The target was the C-terminal domain of a QacR-type transcription regulator from Pelotomaculum. The site was a mostly helical surface with a short, exposed loop.

Target sequence: MFLYLEEQTFTEWWEQLDKIFSHCESVTEKLYAYGDFISGIERPLNSAEREFIGKVGTDSEAGKKFVAIVNKSFENIKKFISEGIASGECRNENLFELSFIISCFYSGLSRYSSYMMDKEASKVLYRKATTLLLHGISPRSGT

Starting antibody Fv: VH: EVQLEESGGGLVTPGGSLRLSCAASGYTSDNSTLSWVRQTPEKRLEWVAFILSDVNLTSYPDTVKGRFTISRDDAKNTLYLQMSSLQSEDTAMYYCTRSIKGKSFYWGRGTTLTVSS VL: QAVVTQESALTTSPGETVTLTCRSSTGAITIGHQVNWVQEKPDHLFTGLIGATNKRFAGVPVRFSGSLIGGKAALTITGAQTEDEAIYFCALRIYFTWVFGGGTKLTVL

Predicted starting complex, target first:
Amino acid sequence: MFLYLEEQTFTEWWEQLDKIFSHCESVTEKLYAYGDFISGIERPLNSAEREFIGKVGTDSEAGKKFVAIVNKSFENIKKFISEGIASGECRNENLFELSFIISCFYSGLSRYSSYMMDKEASKVLYRKATTLLLHGISPRSGT
Amino acid sequence: EVQLEESGGGLVTPGGSLRLSCAASGYTSDNSTLSWVRQTPEKRLEWVAFILSDVNLTSYPDTVKGRFTISRDDAKNTLYLQMSSLQSEDTAMYYCTRSIKGKSFYWGRGTTLTVSS
Amino acid sequence: QAVVTQESALTTSPGETVTLTCRSSTGAITIGHQVNWVQEKPDHLFTGLIGATNKRFAGVPVRFSGSLIGGKAALTITGAQTEDEAIYFCALRIYFTWVFGGGTKLTVL
């Protein structure tokens, strides 16, 4: 039951994100949209996720399916970051490493912001964080 | 091609309320950003609200946040701006716009709001 | 908060090439700003010209082109015509919002 709910939740989230992304004109906008979306998510499943993986381990059939669900979100991030590399918005760097760092950046924010701040403050934080990230991943002008 | 026509402007006293409407004609299935943009008497252009065409995502600058509300009626192909607590600084020509990624930036002819005692 | 600055006025003659510029107080304008250029003619007739920095919209004459030059956005009119006399605004786009420049009044004599 937990894995079915988890997979359905991620599928619904990415369906909503894809609708917003279809209005975005740049990967810059997709990153702001992603940050805003993650900042607004109710996180009732975070403790359930930790409890589940602690019980079954990552090497079990159930643990492997959980990892596969999480990896779908990484692949979606990698997809739109590859668009940013192709367009020149993002540095032409190792796609896997860049996408992994970006994924971890937002995951870290999500993990702690739900404990430490309300939703309005969280949205402001995520927008600032996205701006910082963009300064780090954008090509340097002609110097 | 899309044509946009604003209506509902007028003279309002400070603290008053008014709703602007924008009727769209012509066909587009493309995803768009629908916006209200105003031109002040000093000829400056200022963005005042957006809403996405098929997703209920909206935003406002701090200057109007809490006083203005953008909405749409998809059955009528109409965009709205509900304005309250109007101030003299809100005096402007208000334009309805529709931006389609990489294709177009449509503007209406505008409707005038005057906030005066 | 970004302040976008344009030349207040420029004068050109029919057949000449003129370049209008747009700069941001927060630093260099980049591809991520997705610059748009909009033309205002009398009476309050706004027409989109360029989106995504350099993509000319359908129906816009080929004499209009957009670019990034030295950290600024630029609108170049190659072979200006008398009908190009107008006010031109640049607009920076970040996350569905617009920050407009002050506009450049172009006179064609």

Nothing was tested at the bench, so all structures and binding effects here are a model's predictions. Numbering runs sequentially along each chain. Antibody residues carry a chain label, and residues without one belong to the target.

At the start, the heavy chain lay against Lys19 and Ser22 through Glu25, while light-chain CDR3 reached from Ile20 across Glu29 to Asp36 and Arg127. Each mutant was built on the baseline, the best design up to then.

## Mutant 1: light-chain 95

The first edit was light-chain Tyr95Leu, in CDR3. The tyrosine packed against Tyr32, Ala33, Asp36 and Arg127, hydrogen-bonded to Asp36, and bonded to Glu29 through its backbone.

The mutant scored far below the baseline, with no reliable pose. Leucine lacks both ring and hydroxyl, and apparently nothing here made up for them.

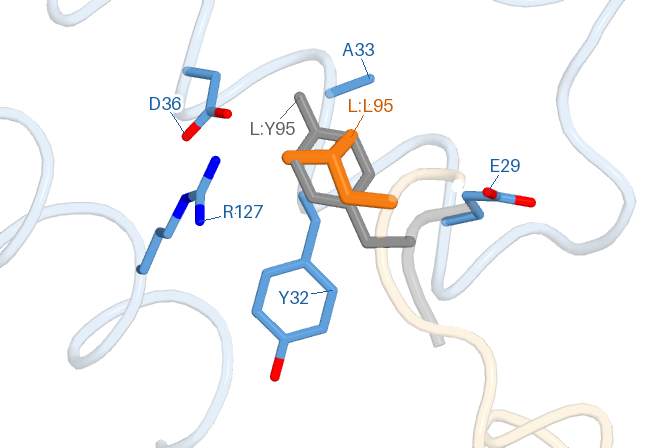
Light-chain Tyr95Leu, old side chain gray and new orange, with target residues including Tyr32, Asp36 and Arg127 in blue. Only one of the repeated predictions is pictured each time, with dashes for its possible hydrogen bonds; a bond that most other predictions lack is treated as absent in the text.

## Mutant 2: light-chain 34

Light-chain Gln34Thr shortened a CDR1 residue that rested on Glu25 and Ser26.

It ranked better and became the baseline. Threonine still touched Glu25, and light-chain Arg93 gained a hydrogen bond to the His23 backbone, although heavy-chain Ser99 lost its bond to Glu25. The shorter side chain may have let the target's loop settle differently.

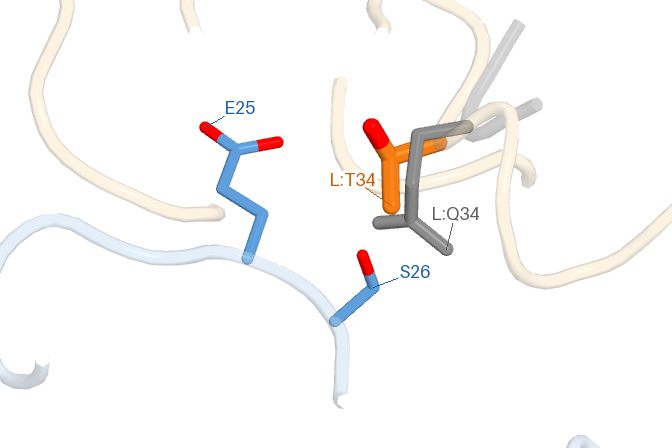
Light-chain Gln34Thr beside Glu25 and Ser26.

## Mutant 3: heavy-chain 55 and 101, light-chain 32

Heavy-chain Val55Ala and Lys101Tyr came with light-chain Gly32Ser. The valine packed on Lys19 and Ile20, the lysine lay against Glu25 and bonded to the Cys24 backbone, and the glycine grazed Ser26, Thr28 and Glu89.

This combination ranked far worse and could not be placed confidently. Removing a positive charge beside Glu25 was one possible cause among the three edits.

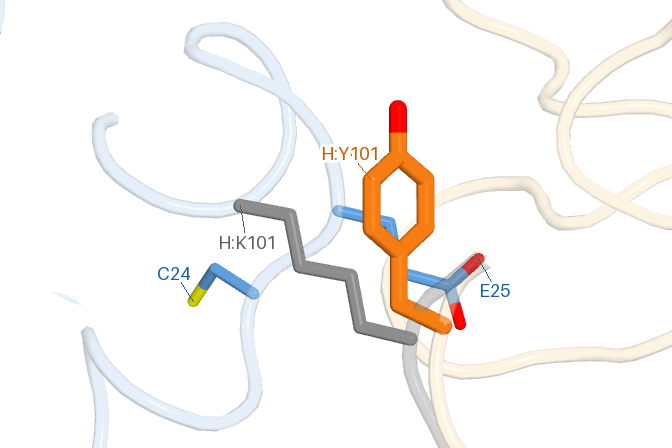
Heavy-chain Lys101Tyr near Cys24 and Glu25.

## Mutant 4: heavy-chain 31, light-chain 32 and 96

Next were heavy-chain Asn31Tyr and light-chain Gly32Thr and Phe96Tyr. The asparagine bonded to Ser22 and His23, and the glycine made only glancing contact. The phenylalanine sat on Ile20, His23 and Cys24, its backbone bonded to Glu29.

The score fell far below the baseline, and the pose was uncertain. Every edit added bulk, so crowding was plausible.

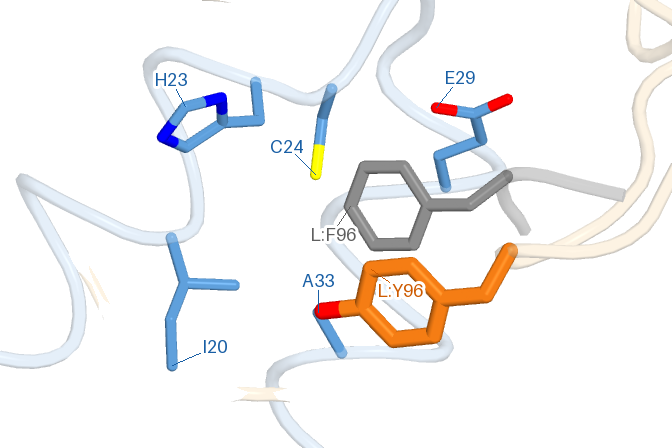
Light-chain Phe96Tyr near Ile20, His23 and Cys24.

## Mutant 5: heavy-chain 53 and 99, light-chain 94

Heavy-chain Ser53Asp and Ser99Pro replaced residues that brushed His23 and Glu25, respectively. Light-chain Ile94Ser replaced one packed against Tyr32.

The mutant ranked worse. The aspartate still brushed His23, the proline had no lasting contact, and the new serine only skimmed Glu29 and Tyr32. Thinner packing on Tyr32 may have contributed.

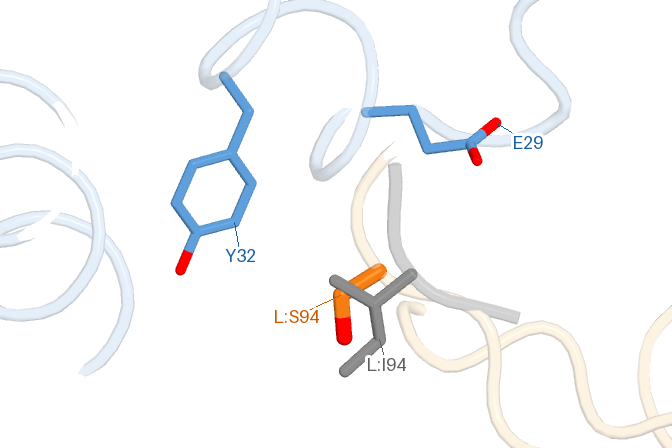
Light-chain Ile94Ser beside Glu29 and Tyr32.

## Mutant 6: light-chain 32, 93 and 95

Light-chain Gly32Ser, Arg93Lys and Tyr95Met came together. The glycine was marginal, but the arginine formed salt bridges with Glu25 and Glu29 and bonded to the His23 backbone, and the tyrosine held Asp36.

They scored far below the baseline, without a dependable pose. Lysine keeps arginine's charge but bridges several partners less readily, and methionine cannot replace a hydroxyl. Either could have mattered.

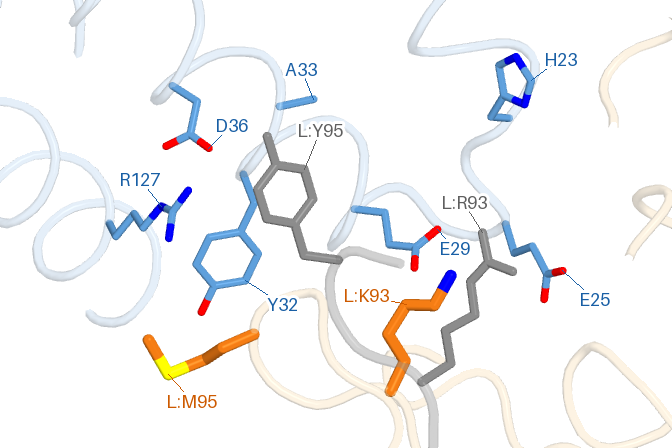
Light-chain Tyr95Met and Arg93Lys, overlaid on the earlier pose near Glu25, Glu29 and Asp36.

## Mutant 7: light-chain 96

Light-chain Phe96His changed only the ring lying on Ile20, His23 and Cys24.

It ranked far worse, and no convincing pose emerged. A smaller, polar ring probably suited this largely hydrophobic patch poorly.

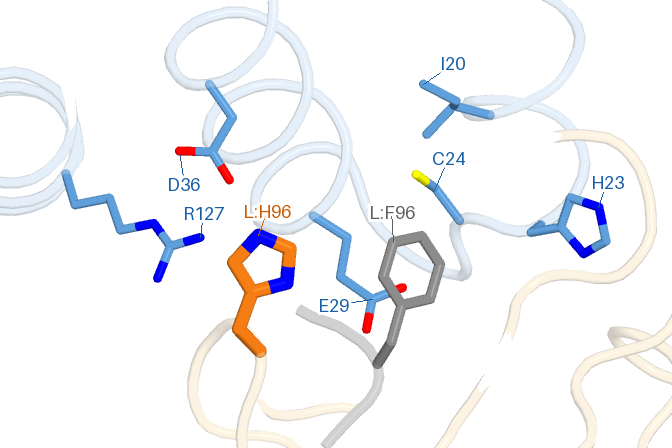
Light-chain Phe96His, overlaid on the earlier pose near Ile20, His23 and Cys24.

## Mutant 8: heavy-chain 33 and 99, light-chain 94

Heavy-chain Thr33Tyr and Ser99Lys changed residues that grazed His23 and Glu25, respectively, while light-chain Ile94Thr changed the contact with Tyr32.

Scoring above the baseline, this mutant took its place. The tyrosine still only grazed His23, the threonine kept the packing on Tyr32, and the lysine formed a salt bridge with Glu25. Light-chain Arg93 gave up its own bridge to Glu25, and heavy-chain Asn31 its bond to Ser22. The new charge pair was a plausible benefit, though never isolated.

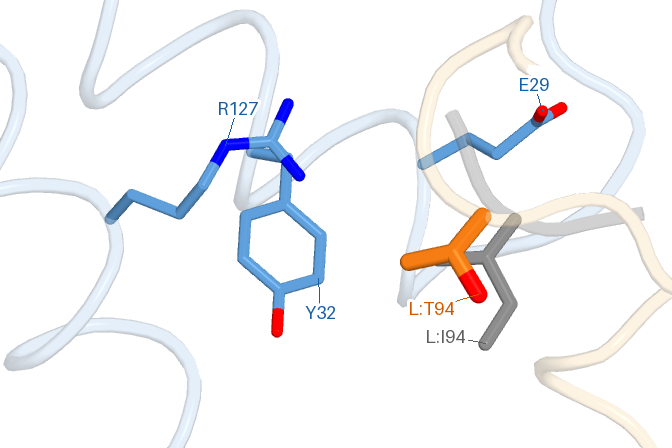
Light-chain Ile94Thr near Glu29, Tyr32 and Arg127.

## Mutant 9: heavy-chain 31, light-chain 31 and 95

Heavy-chain Asn31Val joined light-chain Ile31His and Tyr95Phe. The asparagine now barely reached Ser22 and His23, the isoleucine rested on Glu89, and the tyrosine bonded to Asp36.

The ranking was about level, so the baseline stayed. Valine packed on His23, and histidine made only faint contacts. The phenylalanine, unable to bond to Asp36, moved onto Ile20, His23, Cys24, Glu29 and Ala33. That shift, with added contacts to Ile20, Glu25 and Glu120 elsewhere, may have offset the loss.

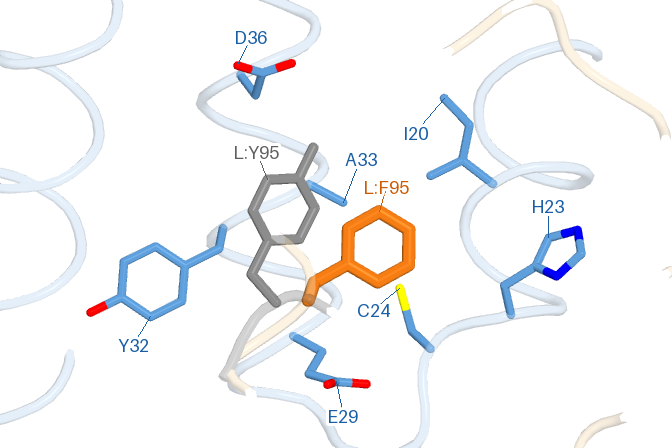
Light-chain Tyr95Phe with Ile20, His23, Ala33 and Asp36.

## Mutant 10: heavy-chain 29, light-chain 35

Heavy-chain Ser29Phe and light-chain Val35Ala altered CDR1 residues with no steady hold on the target.

The pair ranked better and was carried forward. Neither new residue engaged the target, and light-chain Thr34 lost a contact with Ser26, so the contacts did not explain the gain.

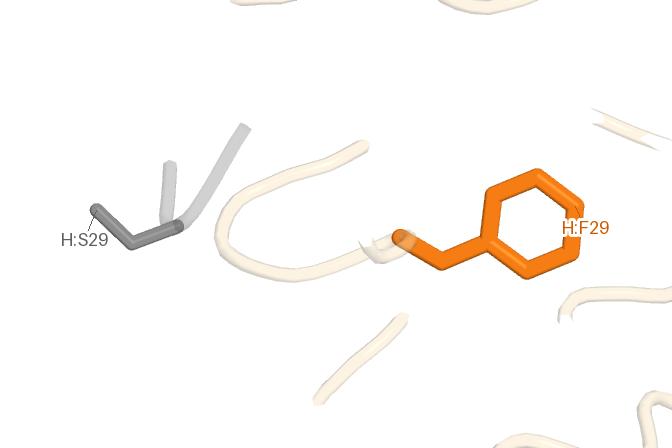
Heavy-chain Ser29Phe, with the old binder overlaid on the new pose and no target residue close enough to draw.

## Mutant 11: light-chain 55

Light-chain Lys55Asn changed a CDR2 residue that stood clear of the target.

It scored about the same and was not kept. Asparagine also stood clear, suggesting that this charge mattered little.

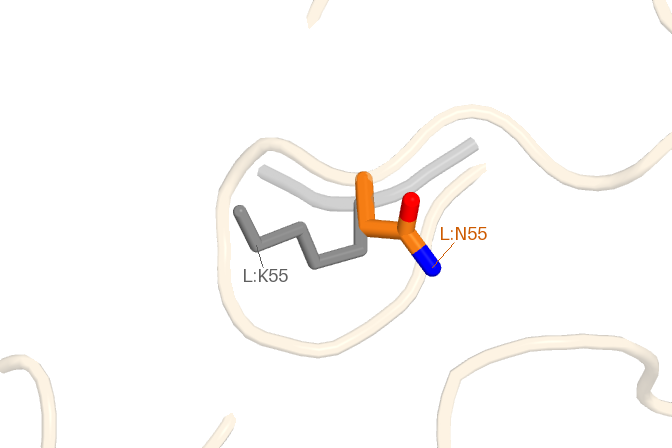
Light-chain Lys55Asn, with no target residue close enough to draw.

## Mutant 12: light-chain 96

Light-chain Phe96Tyr returned on its own, adding a hydroxyl to the ring on Ile20, His23, Cys24 and Glu29.

The mutant ranked far worse. Its new ring lay on Tyr32 and Arg127 instead, while light-chain Tyr95 lost its bond to Asp36 and light-chain Ile31 left Gly88 and Glu89. As with histidine, the patch seemed to reject a polar group, and new contacts with Ile20 and Glu29 did not compensate.

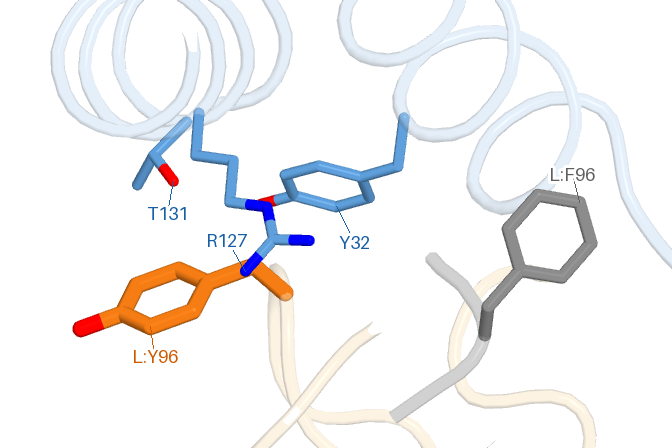
Light-chain Phe96Tyr near Tyr32 and Arg127, with the old binder overlaid on the new pose.

## Mutant 13: light-chain 31

Light-chain Ile31Asn replaced a CDR1 residue resting on Gly88 and Glu89.

The score hardly moved, and the baseline stood. Asparagine bonded to the Ser87 backbone, apparently an even trade for the packing.

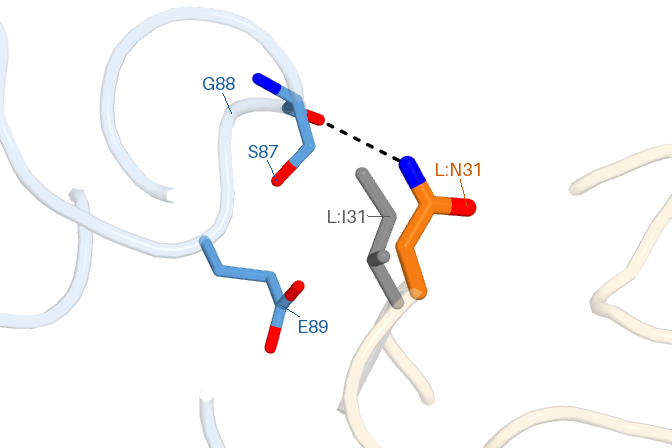
Light-chain Ile31Asn beside Ser87, Gly88 and Glu89.

## Mutant 14: heavy-chain 54, light-chain 93 and 96

Heavy-chain Asp54Tyr accompanied light-chain Arg93Lys and Phe96Leu. The aspartate bonded to His23, the arginine again bridged Glu25 and Glu29, and the phenylalanine covered the Ile20 patch.

The result was far below the baseline, with no trustworthy pose. All three edits disturbed contacts around His23, so the cause could not be narrowed down.

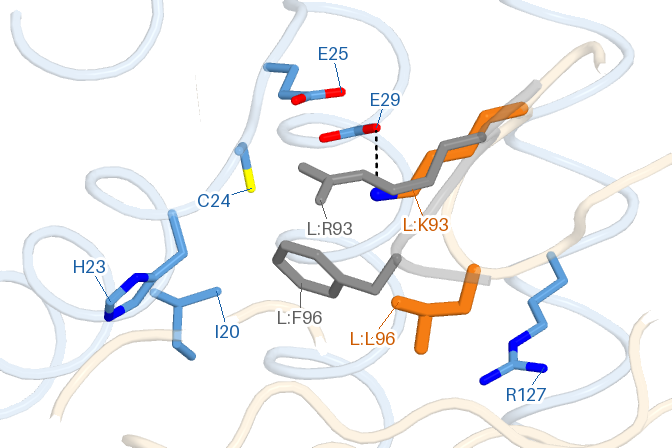
Light-chain Phe96Leu and Arg93Lys near Ile20, His23, Glu25 and Glu29.

## Mutant 15: heavy-chain 55, light-chain 36 and 95

Heavy-chain Val55Asn came with light-chain Asn36Asp and Tyr95Phe. The valine packed on Lys19 and Ile20, the asparagine grazed Glu25, and the tyrosine bonded to Asp36.

This mutant ranked far worse and had no secure pose. Since the phenylalanine had been tolerated in mutant 9, suspicion fell more on adding an acid near Glu25 or a polar group against Ile20.

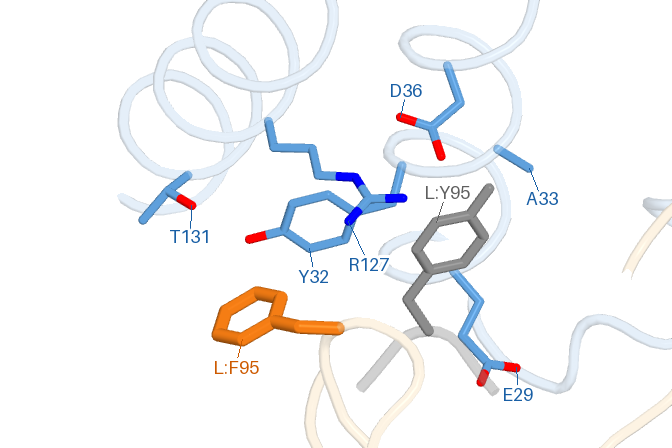
Light-chain Tyr95Phe, overlaid on the earlier pose near Tyr32, Asp36 and Arg127.

## Mutant 16: heavy-chain 55, light-chain 36 and 96

Heavy-chain Val55Tyr and light-chain Asn36Gln and Phe96Leu changed the valine on Lys19 and Ile20, the asparagine near Glu25, and the ring on the Ile20 patch.

Together they scored far below the baseline, leaving the pose unresolved. Reshaping two contacts with Ile20 at once may have spoiled the fit.

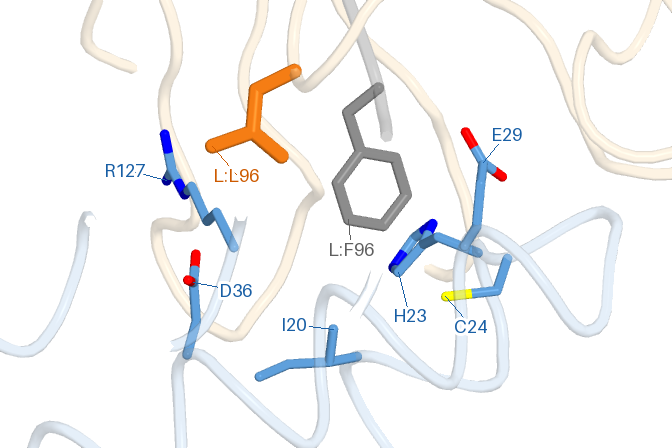
Light-chain Phe96Leu, overlaid on the earlier pose near Ile20, His23 and Cys24.

## Mutant 17: heavy-chain 57, light-chain 95 and 97

Heavy-chain Leu57Tyr was combined with light-chain Tyr95Ile and Thr97Arg. The leucine brushed Ile20, the old tyrosine packed on Tyr32 and Ala33 and bonded to Asp36, and the threonine had no steady contact.

The mutant ranked better and became the baseline. Heavy-chain Tyr57 packed on Ile20 and Ala33 and took over the bond to Asp36. Light-chain Ile95 settled on His23, Cys24, Glu29 and Ala33, while light-chain Phe96 moved to Tyr32 and Arg127. The arginine made no lasting contact, but heavy-chain Ser59 gained a bond to Arg127, and light-chain Gly32 one to Ser26. Supplying Asp36's partner from the other chain may explain why isoleucine worked here when leucine alone had not, though no edit was isolated.

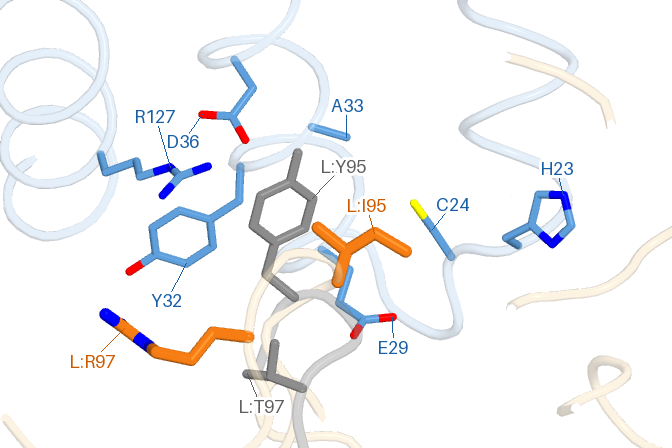
Light-chain Tyr95Ile and Thr97Arg near His23, Glu29, Tyr32 and Asp36.

That mutant was the best overall, carrying the edits of mutants 2, 8, 10 and 17. It ranked far better than the start and had a confidently predicted interface.

Final design: VH: EVQLEESGGGLVTPGGSLRLSCAASGYTFDNSYLSWVRQTPEKRLEWVAFILSDVNYTSYPDTVKGRFTISRDDAKNTLYLQMSSLQSEDTAMYYCTRKIKGKSFYWGRGTTLTVSS VL: QAVVTQESALTTSPGETVTLTCRSSTGAITIGHTANWVQEKPDHLFTGLIGATNKRFAGVPVRFSGSLIGGKAALTITGAQTEDEAIYFCALRTIFRWVFGGGTKLTVL

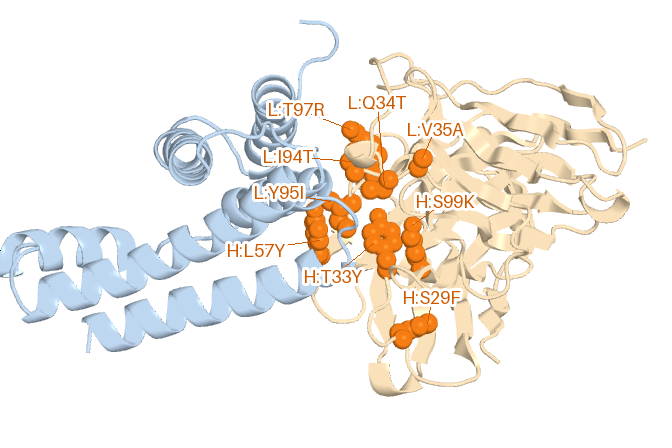
The final complex, target pale blue and binder pale orange, with side chains that differ from the start as orange spheres.

The predictions favored positive charge facing Glu25 and Glu29, supplied by light-chain Arg93 and heavy-chain Lys99 and Lys101. They favored nonpolar cover over Ile20, His23, Cys24 and Ala33, including heavy-chain Leu52 and Val55 and light-chain Ile95, with heavy-chain Asp54 bonding to His23. Every improved design offered Asp36 a tyrosine hydroxyl, from light-chain 95 or heavy-chain 57, and kept light-chain Phe96, which ended on Tyr32 and Arg127. Compact threonines suited light-chain 34 and 94.

The clearest things to avoid were a polar ring at light-chain 96 and leucine alone at light-chain 95. Replacing light-chain Gly32 or Arg93, or heavy-chain Val55, also fared badly, though only ever alongside other edits. Light-chain 31 and 55 appeared more forgiving.